# Nanobody recognition of an AhpD family alkylhydroperoxidase

The target is an AhpD family alkylhydroperoxidase from Actinomycetospora.

Target sequence: MTTSIALEPRMPNPAAILPGVGEAIGGLIAATRAGGLPEPLLALVHLRVSLINGCASCVHGGTVEARAQGETDDRLATVGVWREAPWFTDEERVALELAEHVTRLADAGDAVPDALWSEVVRVFDEPARAALLLWIAVVNLFNRCNAPIRHVAGSGW

Starting nanobody, numbered sequentially along its chain: EVQLVESGGGLVQAGGSLRLSCAASGSTSGSIETRWYRQAPGKQRELVASIGMFGGINYVDSVKGRFTISRDNAENTLYLQMNSLKPEDTAVYYCWDKRFGYDGTEYWGQGTQVTVSS

The predicted pose of the binder on its target:
């Protein structure tokens, strides 16, 4: 069975329907990039958040992009379970942990504990911290626009 | 509406350098992904270089180490620095821009000619 199952999204992405959404999203992406975070770290955070929120199109697109820029299969396969994978740097591990906590804000009364925040302050300067928080929020925005409408993996953005 | 205008092409001797520019009219904040393509006479258009959503950069193997793609957000301009040029780099070079948008997500420039003489 080499032919894929026929899948249909519920509707077009909100950015394809509402004027101005694409421009606003592009602006947020540009602002994130200005914070000095490495591209591999942004890609890992994107994948971790997208796996938590179950966004297939986001995971596929993020994986394709990360592999194109040289990401390894071991890192890609284990980003969702990074705690027991020894090939993520100190900075990457702190960013992935923060991404989980910020994505799951509603699941805990103290979603970002002081101990975690102390680690974030230790490894990232203020512009990088701002960019990291913003990127996590922006990826959650992507996931919330794509997952509920069942946007199909491999369909483009 | 976005319009893309390439410039910087021309005639250059093998081993020389050129810097291509692609200026976008309209909003500077909308771009998600940008690429340079090229099309030699009688050939299909091929990807040369790209900057993805995360800022990651990719090149076709034939130009790695010789070409550098970059973007200046303040100038709303995409660049392709081409060094160590070879006759096989002769082509019309096109910039391409992808945005989230209502009426379209992909935009093409009209192209700029690069000719490398031996």

All structures and outcomes described here come from computation, and none has been measured.

## CDR2 and the target's helices

The mutant F54->W is predicted to bind much more weakly than the starting design. The binder's F54, in CDR2, nestles among target residues L42, A43, H46, G62, E65 and W135. With tryptophan, the complex cannot be modelled reliably. A plausible inference is that the site accommodates a phenyl ring but not the larger indole.

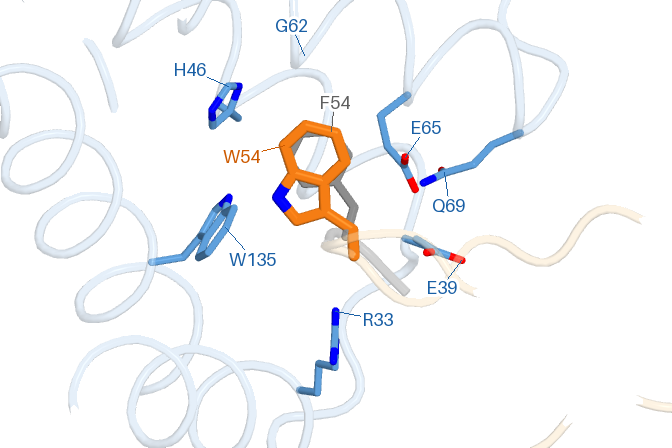
F54->W near target H46, E65 and W135, with the old side chain gray, the new one orange and target residues blue. Only one of the repeated predictions is pictured each time, with dashes for its possible hydrogen bonds; the text follows the consensus of the predictions, so the two can differ.

With G55->K/I57->W, predicted binding is much weaker than at the start. These CDR2 positions lie at the rim, G55 grazing target R33 and E39, and I57 grazing Q69. The mutant finds no dependable placement. Added bulk or the loss of glycine's flexibility could be responsible.

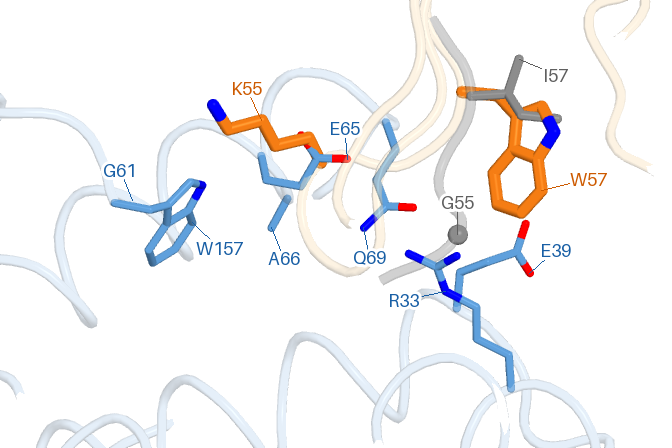
G55->K/I57->W, laid onto the earlier pose, with target R33, E39 and Q69.

The pair G30->R/G56->Y is predicted to bind more weakly than the starting design. G30 in CDR1 brushes target G22, E23 and G26, while G56 in CDR2 brushes E39 and Q69. Large side chains might seem able to fill these gaps, but the resulting model is too uncertain to show contacts.

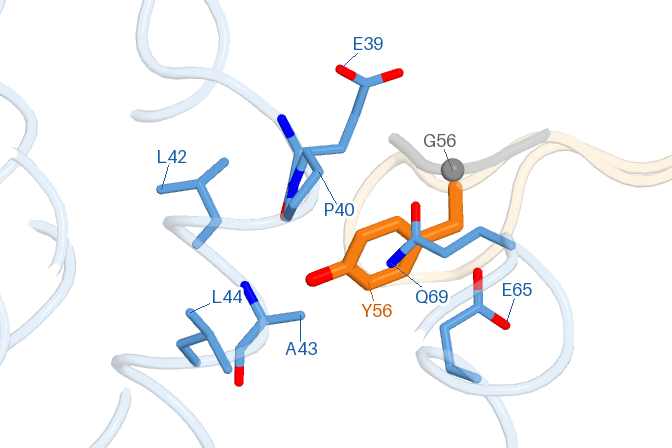
G56->Y, laid onto the earlier pose, with target E39 and Q69.

For F54->V/G55->Y, the prediction is much weaker binding than at the start. Valine cannot reach as far as phenylalanine toward target H46 and W135, and tyrosine puts a ring where glycine scarcely meets the target. No clear binding mode emerges, and either edit could be the cause.

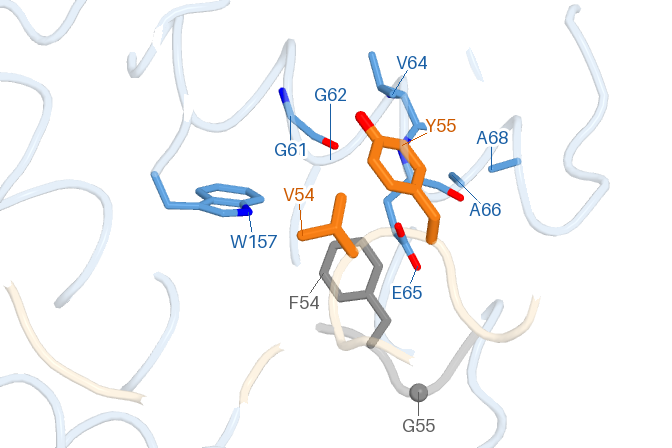
F54->V/G55->Y, laid onto the earlier pose, with target G62, E65 and A66.

G52->R/Y102->Q is also predicted to bind much more weakly than the starting design. The backbone of G52 in CDR2 hydrogen-bonds to target R33, and Y102 in CDR3 rests on target I17. The mutant's position is unresolved. An arginine so near R33 may be repelled, although the lost ring could matter too.

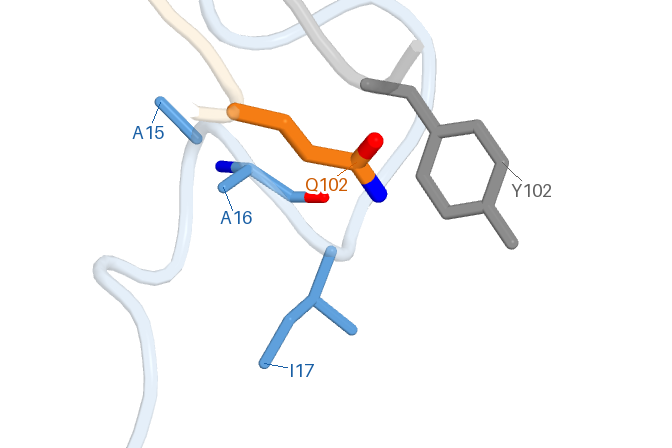
Y102->Q, laid onto the earlier pose, with target A15, A16 and I17.

The single edit M53->I is predicted to bind more tightly and becomes the best design so far. In CDR2, methionine lies against target I29, F142 and W157. Isoleucine keeps I29, W157 and the backbone hydrogen bond to R33, while trading F142 for E65. The binder's I32 also settles against target I29. The shorter, branched side chain may let the two loops fit more snugly.

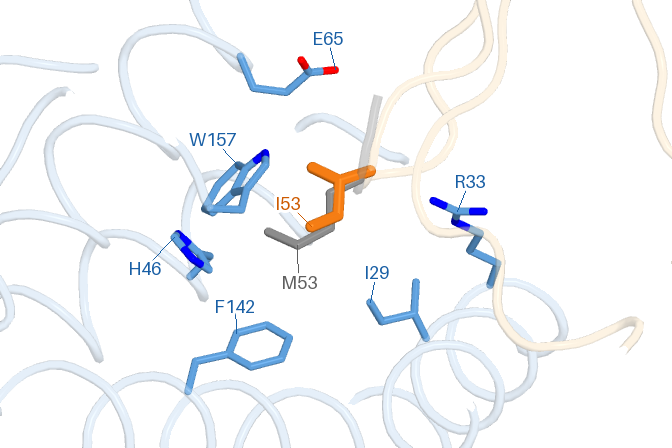
M53->I with target I29, R33, E65, F142 and W157.

## The aromatic contacts of CDR3 and CDR2

On this background, Y102->K is predicted to bind more weakly. Tyrosine now leans on target A16, whereas lysine only skims A15, A16 and I17. CDR1 loses contacts with target E23, G27 and I29 as well. In this pose, a charged side chain apparently gains little from a nonpolar patch.

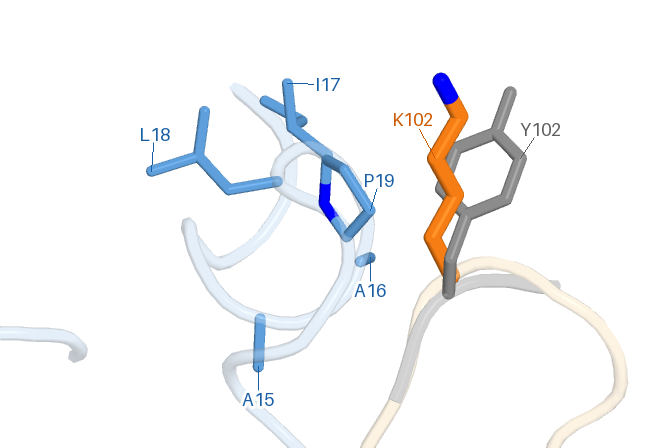
Y102->K with target A15, A16 and I17, the old binder laid onto the new pose.

Much weaker binding than the best design so far is predicted for S27->G/F100->H. S27 in CDR1 hydrogen-bonds to target E23, and F100 in CDR3 presses on target I25 and W157. The mutant gives up a hydroxyl and makes the ring more polar. It has no trustworthy model, and the two effects cannot be separated.

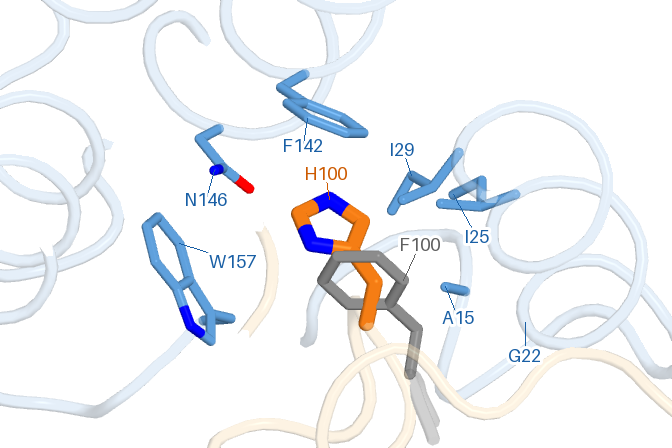
F100->H with target I25, F142 and W157.

F54->L/G55->V is likewise predicted to bind much more weakly. Leucine retains hydrophobicity but lacks the flat ring that meets target L42, H46 and W135, while valine adds branching near R33 and E39. The docking is again uncertain. Every replacement tried at 54 or 55 accompanies weaker predicted binding, though only F54->W stands alone.

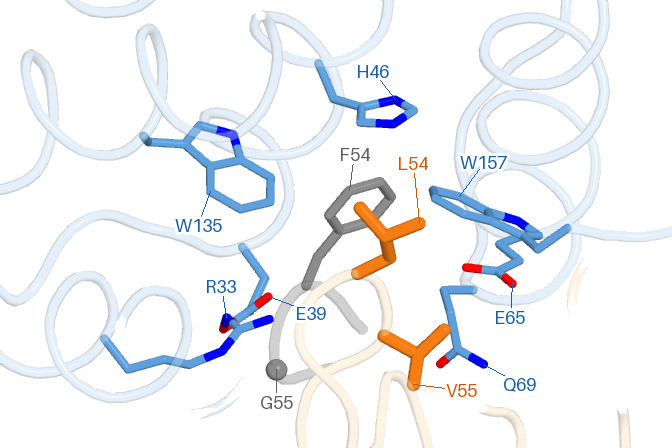
F54->L/G55->V with target R33, E39, H46 and W135.

F100->W is predicted to bind more tightly and is carried forward with I53. The indole keeps phenylalanine's partners, target I25 and W157, and extends to A15, V21, F142 and C145, suggesting a hydrophobic pocket with room to spare. The pose also shifts. The binder's S29 moves against target A30, and the backbones of S29 and S31 hydrogen-bond to R33, while earlier CDR1 contacts with target E23, G27 and I29 lapse.

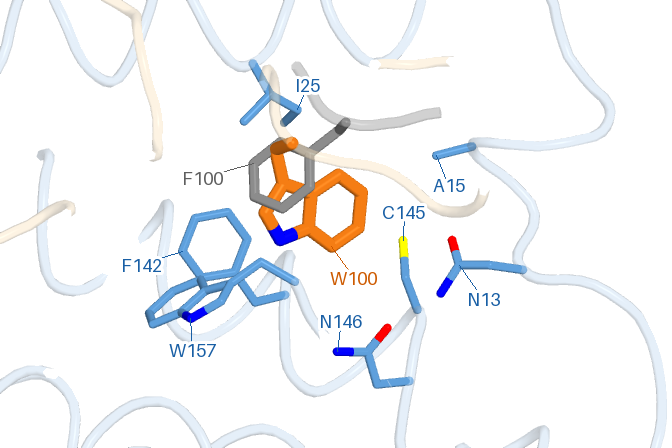
F100->W with target A15, I25, F142, C145 and W157.

## CDR1 and CDR3 between target R33 and the C-terminus

S29->A is predicted to bind about as tightly as the best design so far, and serine stays. Both residues touch target A30 and hydrogen-bond to R33 through the backbone, so the hydroxyl appears dispensable.

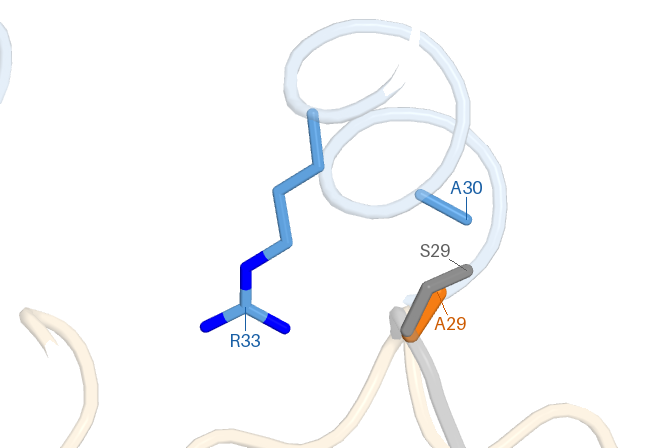
S29->A with target A30 and R33.

The mutant S29->Y/W100->S is predicted to bind much more weakly, and no convincing complex forms. Serine could not fill the space that tryptophan occupies between target V21, I25, F142 and W157. That is a likely cause, but tyrosine might also crowd target A30.

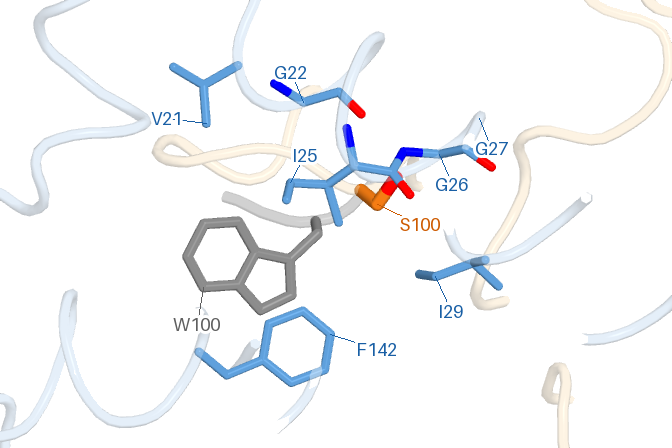
W100->S, laid onto the earlier pose, with target V21, I25 and F142.

T34->M/Y102->K is predicted to bind more tightly, and both edits join the best design so far. Position 34 in CDR1 makes no lasting target contact with either side chain. Since the pose shifted, Y102 has rested on target N13 and H151. Lysine keeps these, reaches G156 and W157, and hydrogen-bonds to S57 and the G156 backbone, while its own backbone pairs with that of W157. The binder's W100 gains target N13, and S31 loses its bond to R33.

The same lysine edit weakens predicted binding in the earlier pose, so its new polar partners may explain the difference. An indirect contribution from M34 remains possible.

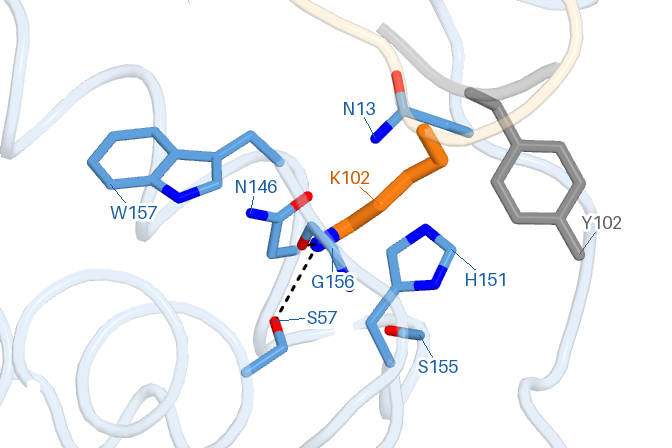
Y102->K with target N13, S57, H151, G156 and W157.

With G101->K, binding is predicted to be much weaker than in the best design so far. This CDR3 glycine forms a hydrogen bond with target W157, backbone to backbone, and the lysine mutant cannot be placed with confidence. So close an approach may leave no room for a side chain.

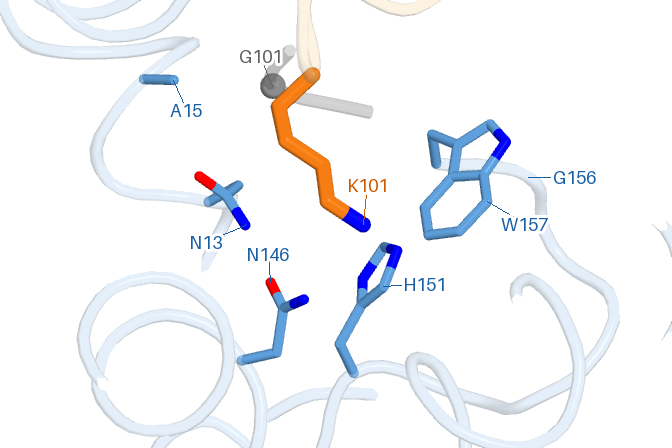
G101->K with target N13, H151, G156 and W157.

K102->R is predicted to bind more weakly, despite keeping the charge. Arginine retains the backbone bond to target W157 and touches H151 and S155, but loses the hydrogen bonds to S57 and G156 and the packing against N13. Lysine's compact amino group seems to fit here better than a broad guanidinium.

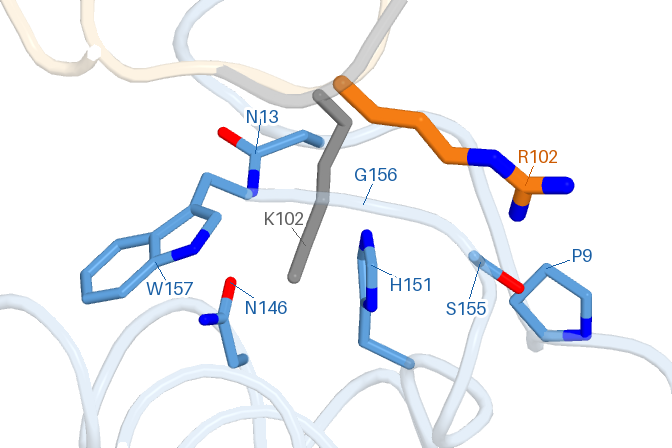
K102->R with target N13, H151, S155, G156 and W157.

G30->A/T105->V is predicted to bind more weakly than the best design so far. The new CDR1 alanine turns glancing contacts into packing against target G26, I29 and A30, with a backbone bond to G26. In CDR3, valine loses threonine's faint contact with target A15. The pose shifts, and the binder's S27 and S29 bond to target E23, while S29 leaves A30 and R33. The binder's E33 also escapes the like charge of target E65. These mixed changes do not clearly explain the outcome.

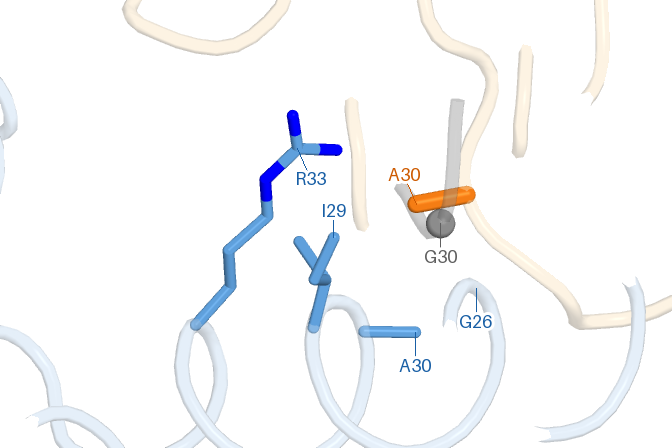
G30->A with target G26, I29, A30 and R33.

## What the target wants from a binder

The best design overall carries T34->M/M53->I/F100->W/Y102->K. It has a confidently modelled interface and is predicted to bind much more tightly than the starting nanobody.

Final sequence: EVQLVESGGGLVQAGGSLRLSCAASGSTSGSIEMRWYRQAPGKQRELVASIGIFGGINYVDSVKGRFTISRDNAENTLYLQMNSLKPEDTAVYYCWDKRWGKDGTEYWGQGTQVTVSS

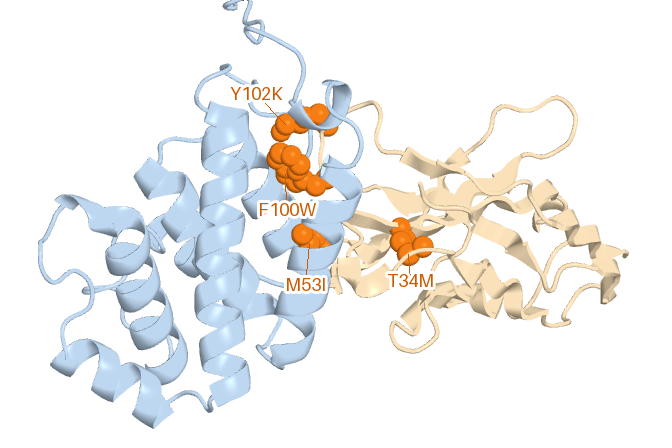
The final complex, with the target pale blue, the binder pale orange and side chains that differ from the start as orange spheres.

The predictions favor hydrophobic anchors matched to their sites: phenylalanine at binder position 54 against target L42, H46 and W135, isoleucine at 53 against W157, and tryptophan at 100 among V21, I25, F142 and C145. In the pose that accompanies W100, and with M34 present, they favor glycine at 101 and lysine at 102, tying CDR3 to the target's C-terminus. Backbone bonds from binder positions 29 and 53 hold target R33, and either serine or alanine serves at 29.

The predictions disfavor tryptophan at 54, lysine at 101 and arginine at 102. On the less certain evidence of paired edits, they also argue against aliphatic residues at 54, smaller polar residues at 100 and replacing the glycines at 30, 52, 55 and 56.